# A minibinder against ribosomal protein S6

A tyrosine sits on a loop beside the target's β-sheet, offering both an aromatic ring and a hydroxyl to an approaching binder. The target is a fungal 30S ribosomal protein S6, and the binder is a 64-residue protein with three helices. Every structure and outcome here is computed, and none comes from an experiment.

Target sequence: MPFYELVCISRARLSEPNLADLLRKTATQVMERGGVVRGFENMGEQALPYRMKRHQTYHSEGRYWLMHFDANPNTLTTMDAKLRVDPRVIRHTFIKLGSKLEDVVARPDKT

Starting binder: MTELERKVRNSTIFWIHKMVKSGGKLSKKEEKRKEAYEKRVAKKYGISLKELKRIVKKFIKLYQ

That tyrosine is the target's Tyr50. The binder's helix 1 runs across the sheet and this loop, helix 2 also meets the loop, and helix 3 reaches toward target Leu101. Each round mutates the binder and compares the result with the working design, the best one so far.

## Helix 1 across the sheet and loop

Q: Binder His17 hydrogen-bonds to target Glu5 and Thr93 and rests against Val7 and Ile95, while binder Arg40 grazes target Pro49. What does H17Q/R40H do?

A: It comes out behind in the prediction. Gln17 keeps only the bond to Thr93, and His40 brushes target Ala47. The binder shifts, its Arg9 trading target Glu41 for Glu5 and its Asn10 losing hydrogen bonds. Glutamine may fill the histidine's place poorly, though either mutation could contribute.

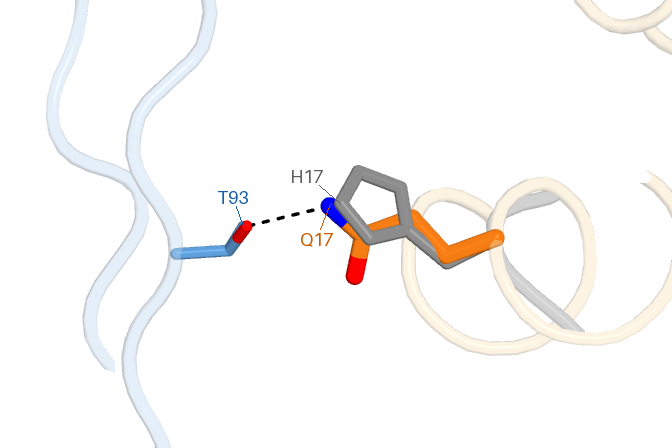
H17Q near Thr93, with the old binder laid onto the new pose; in the close-ups the old side chain is gray, the new one orange and target residues blue. In every panel, a dashed line is a polar contact in that particular model; a bond that most other predictions lack is treated as absent in the text.

Q: Binder Phe14 lies against target Pro49, Tyr50, Met52 and Arg91. What happens when F14Y adds a hydroxyl?

A: The result is a predicted gain, and F14Y enters the working design. Tyr14 still rests on Pro49, Tyr50 and Met52, and now hydrogen-bonds to Tyr50. Binder Lys18 also no longer sits close to the like-charged Arg91. The tyrosine probably helps by keeping the ring's fit while adding a polar anchor.

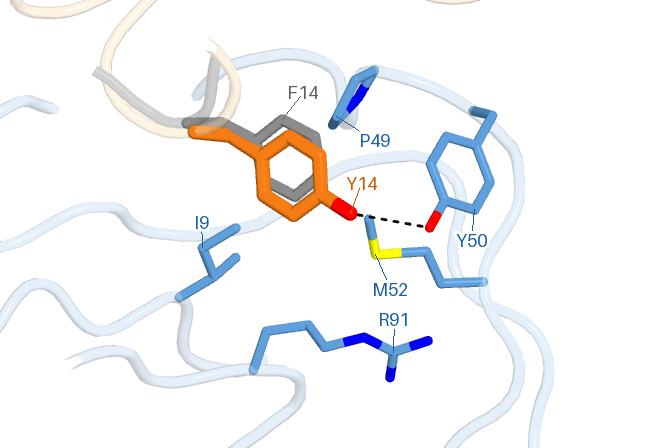
F14Y with target Pro49, Tyr50, Met52 and Arg91.

## Around target Glu41, Met43 and Gln46

Q: Binder Arg9 forms a salt bridge with target Glu41, and both it and binder Asn10 touch target Met43. How does R9T/N10Q fare?

A: It falls far behind in the prediction, with no reliable placement on the target. Threonine is short and uncharged, so losing the salt bridge is a plausible cause, but the glutamine's effect cannot be separated out.

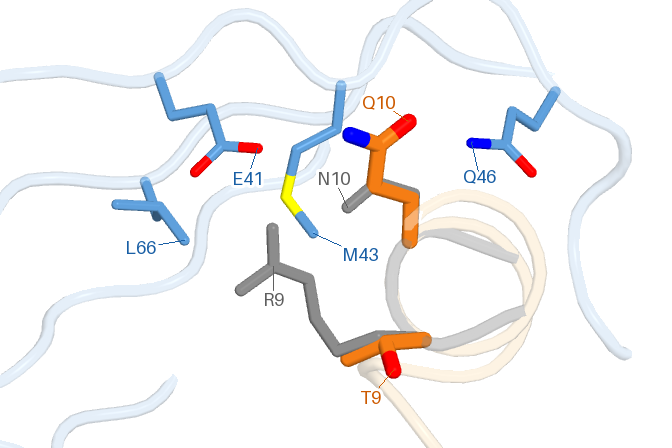
R9T/N10Q laid onto the earlier pose, near target Glu41, Met43 and Gln46.

Q: Binder Lys44, on helix 2, only skims target Gln46. Does K44I matter?

A: It brings a large predicted loss, and no convincing complex forms in the model. So faint a contact does not explain this. An exposed hydrophobic side chain or the missing charge might unsettle the binder, but that is conjecture.

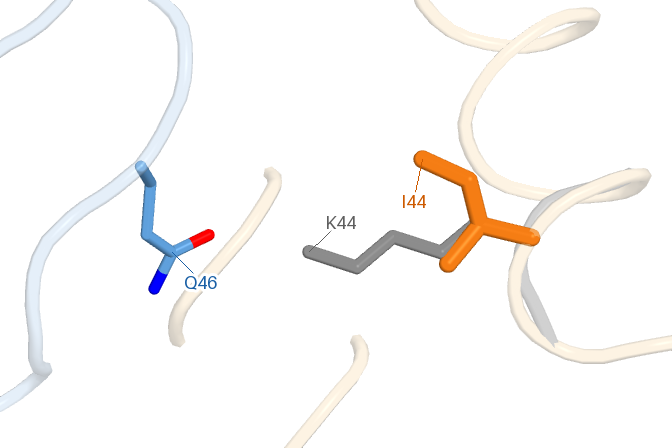
K44I laid onto the earlier pose, near target Gln46.

Q: What if R9E alone replaces the binder arginine that pairs with target Glu41 and leans on Met43?

A: The variant comes out far behind in the prediction and has no dependable pose. Reversing the charge would put one carboxylate beside another, probably turning attraction into repulsion.

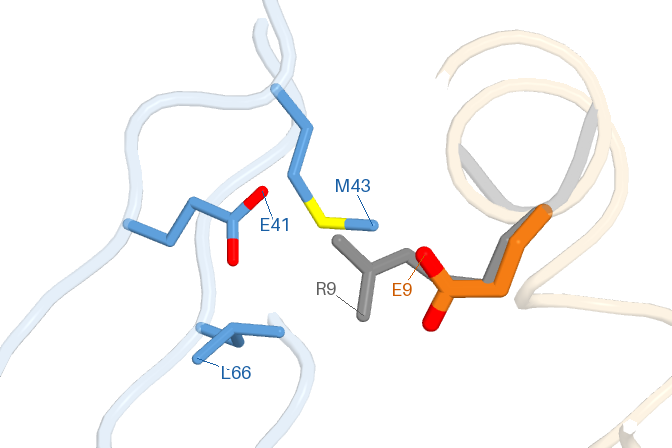
R9E laid onto the earlier pose, near target Glu41, Met43 and Leu66.

Q: Binder Ile13 nestles among target Val7, Met43 and Tyr64. What comes of trimming it by one carbon with I13V?

A: A predicted loss follows. Val13 touches the same residues, but presumably fills the hydrophobic space between them less completely. Having the same neighbours need not mean fitting equally well.

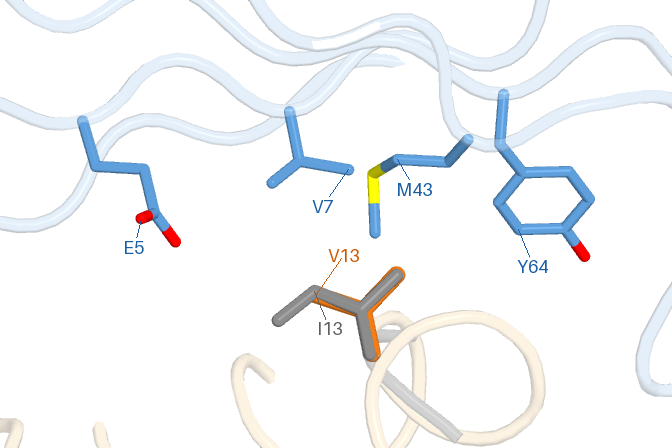
I13V with target Val7, Met43 and Tyr64.

## Helix 1 and its neighbouring helices

Q: Binder Tyr14 rests on the target loop and bonds to Tyr50, while binder His17 bonds to target Glu5 and Thr93. Where does Y14F/H17W land?

A: Far behind in the prediction, without a trustworthy pose. Phenylalanine gives up the hydroxyl, but the starting design docked with Phe14. That makes tryptophan the stronger suspect, as it may be too bulky for the histidine's place.

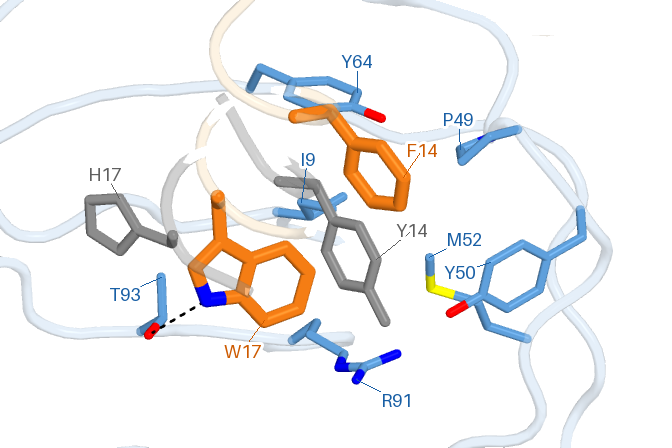
Y14F/H17W with target Pro49, Tyr50, Met52, Tyr64 and Thr93.

Q: Binder Arg9 meets target Glu41 and Met43, and binder Arg33 lies on target Tyr50. What is the effect of R9K/R33K, which preserves the charges?

A: The predicted loss is large. Lys9 retains the salt bridge but leaves Met43, Lys33 stays on Tyr50, and binder Tyr37 loses its hydrogen bond to the backbone of target Ala47. These modest changes hardly account for the size of the drop.

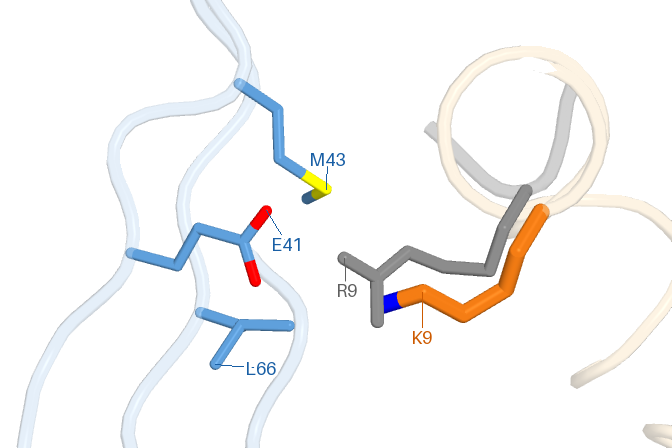
R9K with target Glu41, Met43 and Leu66.

Q: Binder Asn10 touches target Met43, while binder Tyr37 rests on target Pro49 and bonds to the Ala47 backbone. What does N10Y/Y37H bring?

A: It comes out ahead in the prediction, and both mutations are carried forward. Tyr10 lies against Met43 and target Glu41 and hydrogen-bonds to the latter, while binder Arg9 leaves Met43 and adds a salt bridge to target Glu5. His37 keeps Pro49 but drops the backbone bond. The tyrosine's reach looks like the main benefit, although this round does not isolate it.

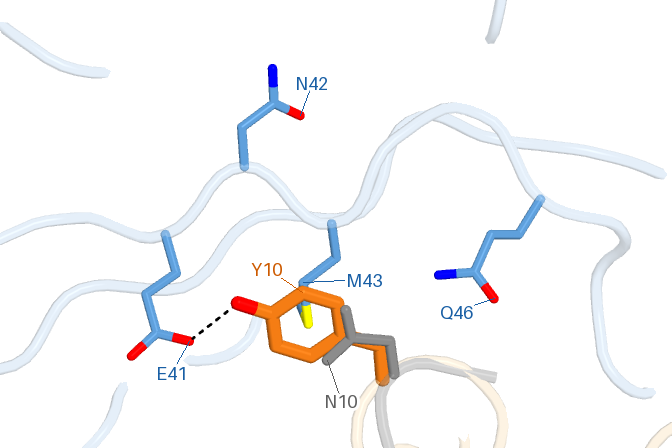
N10Y with target Glu41, Asn42, Met43 and Gln46.

Q: Neither binder Arg6 nor binder Phe59 has a consistent target contact in the working design. What should we expect of R6Q/F59L?

A: The pair gives a predicted gain and joins the working design. Gln6 just brushes target Glu41, Leu59 makes no lasting contact, and helix 3 actually loses some packing against the target. The contacts leave this gain unexplained.

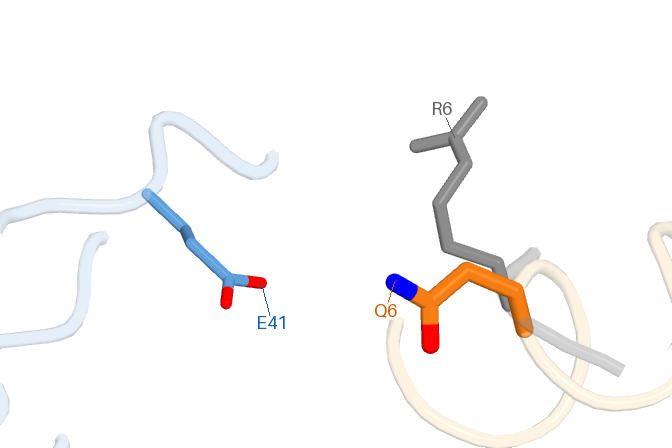
R6Q beside target Glu41.

Q: How does R33K fare by itself, replacing the binder arginine that lies on target Tyr50?

A: The prediction is essentially unchanged, so Arg33 stays. Lys33 rests on the same ring, suggesting that either long, positive side chain serves here.

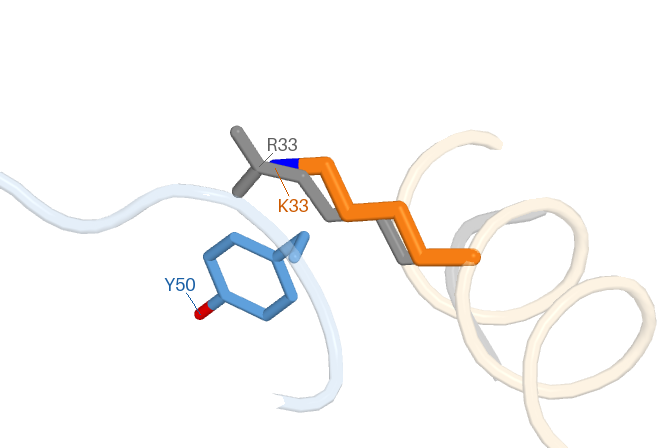
R33K beside target Tyr50.

## The sheet face and its edges

Q: Binder His17 bonds to target Glu5 and Thr93 and touches Val7 and Ile95, and binder Arg33 lies on target Tyr50. What about H17Y/R33K?

A: This variant comes out behind in the prediction. Tyr17 keeps the packing and the bond to Glu5, but not the bond to Thr93, and Lys33 remains on Tyr50. Since R33K alone was neutral, H17Y is the likely cause. Histidine's compact ring, with its two nitrogens, seems better shaped to bridge these polar partners.

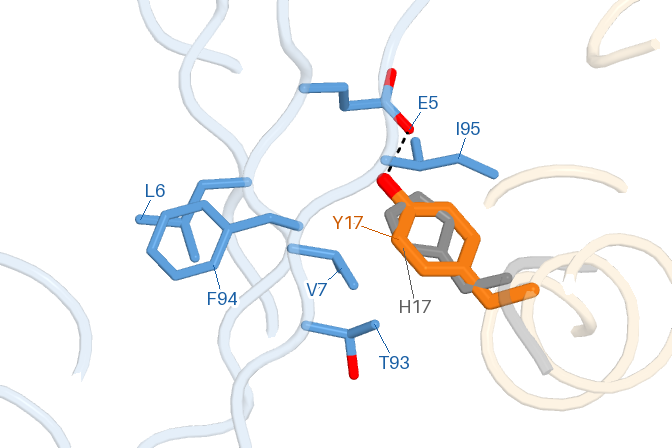
H17Y with target Glu5, Val7, Thr93 and Ile95.

Q: Binder Arg9 pairs with target Glu5 and Glu41, and binder Tyr14 sits against target Pro49, Tyr50 and Met52. What follows from R9M/Y14E?

A: A large predicted loss, with no credible docking. Methionine cannot form salt bridges, and glutamate puts a charge where a ring lay against largely nonpolar neighbours. Either could be responsible.

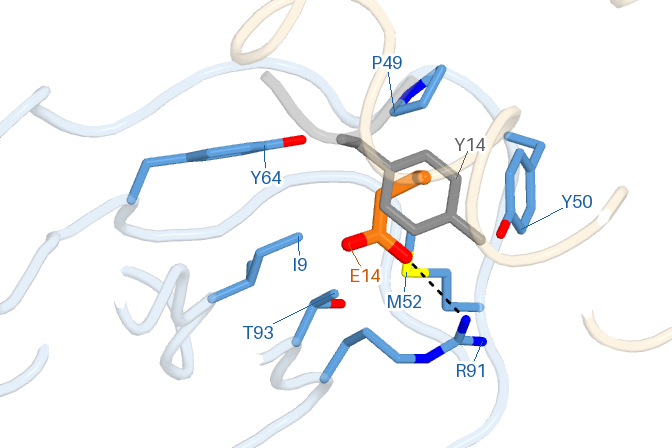
Y14E with target Pro49, Tyr50, Met52 and Arg91.

Q: Binder Tyr10 bonds to target Glu41, rests on Met43 and makes a backbone hydrogen bond with Gln46. How does Y10M compare?

A: The prediction puts it behind. Met10 preserves the Met43 contact and the backbone bond, but has no hydroxyl to offer Glu41. Hydrophobic packing alone appears to give less than tyrosine does.

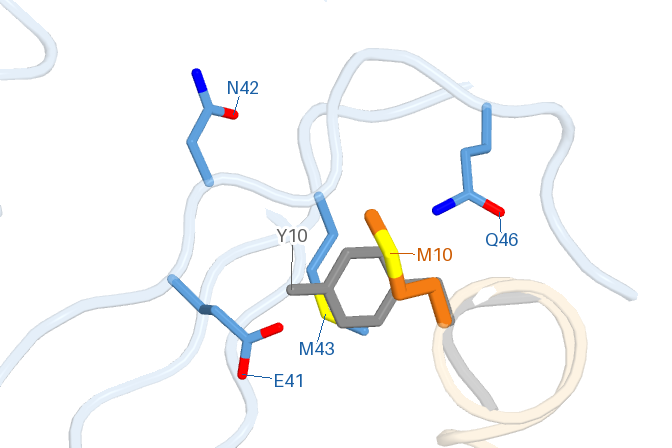
Y10M with target Glu41, Met43 and Gln46.

Q: Binder Val20 touches target Ile95, and the binder's terminal Gln64 grazes target Gly98. What do the larger side chains of V20L/Q64Y do?

A: They leave the prediction about level and are not kept. Leu20 still meets Ile95, and the binder's new Tyr64 only skims target Gly98, Ser99 and Lys100. The extra bulk apparently finds little to grip.

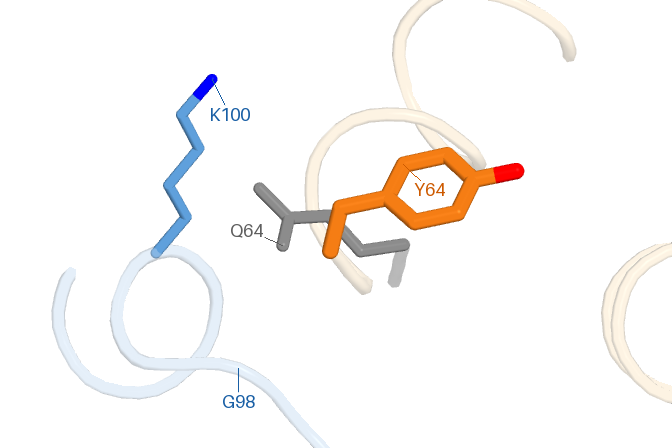
Q64Y near target Gly98 and Lys100.

Q: Binder Arg9 has salt bridges to target Glu5 and Glu41. What does R9K do on its own?

A: There is no clear predicted change, and Arg9 stays. Lys9 makes only glancing contact with Glu41, so a positive charge near the glutamates may matter more than exact pairing. Each mutation of R9K/R33K has now proved neutral alone. Their earlier loss may reflect the combination, or the different working design, which lacked Tyr10 among other changes.

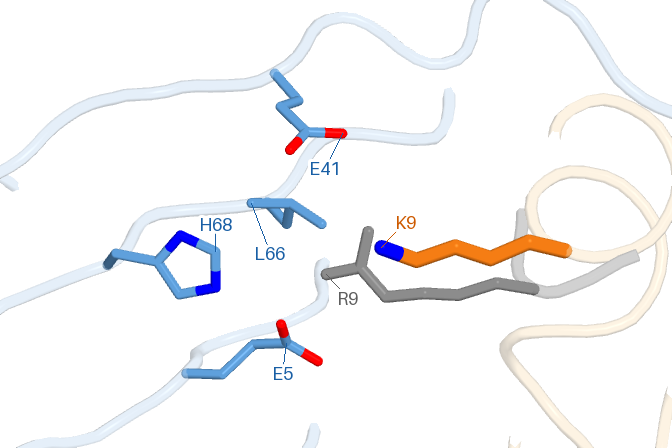
R9K with target Glu5, Glu41, Leu66 and His68.

Q: Binder Tyr10 bonds to target Glu41 and lies on Met43, while binder Arg33 meets target Tyr50. How does Y10F/R33I turn out?

A: It registers a predicted loss. Phe10 touches Glu41 and Met43 but lacks the side-chain hydrogen bond. Ile33 still reaches Tyr50, though binder Trp15 no longer does. Together with Y10M, this points to the hydroxyl, but R33I may share the cost.

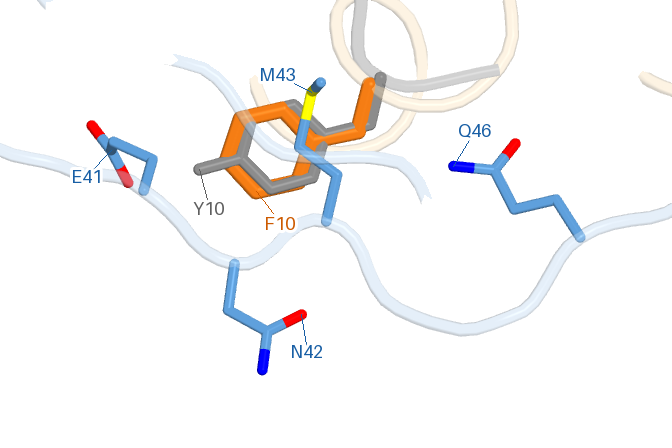
Y10F with target Glu41, Met43 and Gln46.

Q: Binder Lys21 hydrogen-bonds to the backbone of target Phe94 and lies along Ile95. What happens with K21F?

A: It comes out behind in the prediction. Phe21 hardly reaches either residue, and new contacts from binder Leu62 to target Lys100 and Leu101 do not compensate. Lysine probably suits this spot because its flexible chain covers Ile95 while its amine reaches a backbone carbonyl.

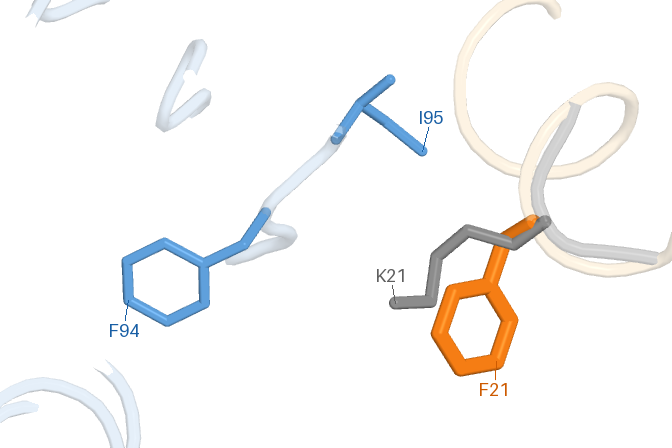
K21F with target Phe94 and Ile95.

Q: Binder Tyr14 covers target Pro49, Tyr50 and Met52 and bonds to Tyr50. What does Y14A do?

A: The predicted loss is large. Ala14 holds no persistent contact with the target, and binder Lys18 again lies near the positive target Arg91. A methyl group is presumably far too small to stand in for the ring.

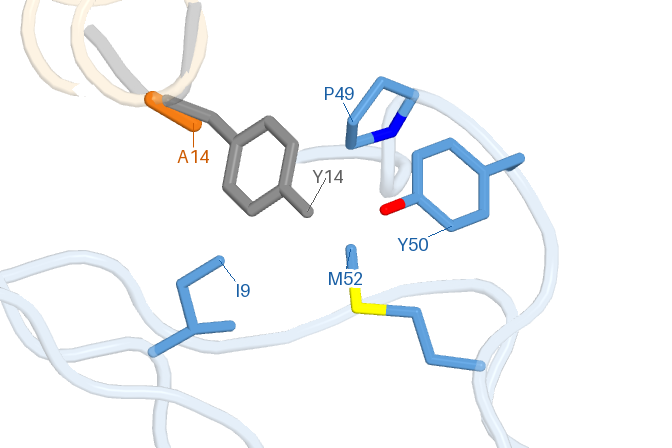
Y14A with target Pro49, Tyr50 and Met52.

## The whole interface

The best design overall carries R6Q/N10Y/F14Y/Y37H/F59L. It comes out far ahead of the start in the prediction, with a confidently modelled interface.

Final binder: MTELEQKVRYSTIYWIHKMVKSGGKLSKKEEKRKEAHEKRVAKKYGISLKELKRIVKKLIKLYQ

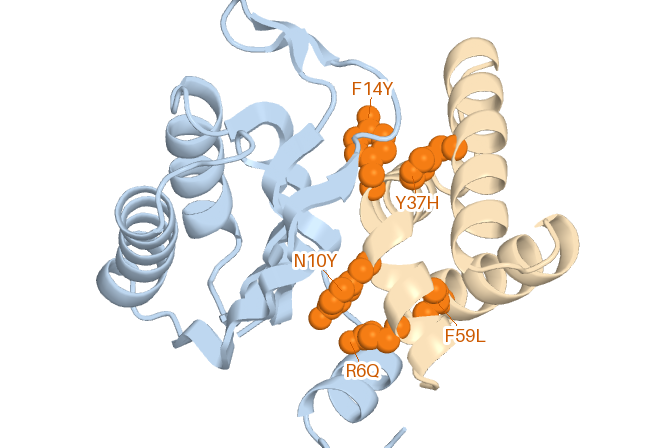
The final complex, with the target pale blue, the binder pale orange and side chains that differ from the start as orange spheres.

The predictions favor a binder whose helix 1 combines close packing with well-placed polar groups. Position 14 does best with tyrosine, covering the target's Pro49, Tyr50 and Met52 and bonding to Tyr50. Tyrosine is also favored at position 10, spanning target Met43 and Glu41. Position 13 prefers isoleucine to valine in the hollow of target Val7, Met43 and Tyr64.

Around these, the predictions favor a positive residue at position 9 near target Glu5 and Glu41, and lysine at position 21 reaching the target's Phe94 backbone. Histidine at position 17 bridges target Glu5 and Thr93, though its replacements were all tried alongside other mutations. Binder Trp15, Arg33, His37 and Arg40 surround the target loop, and binder Tyr63 meets target Glu5, Leu97 and Leu101. Extra bulk at binder positions 20 and 64 brings no predicted benefit.

The changes to avoid, by these predictions, are a negative charge at position 9, removal of the ring at 14, a smaller residue at 13, loss of the hydroxyl at 10, phenylalanine at 21 and probably a larger ring at 17. Isoleucine at position 44 is also strongly disfavored, a reminder that a residue at the fringe of the interface is not always free to change.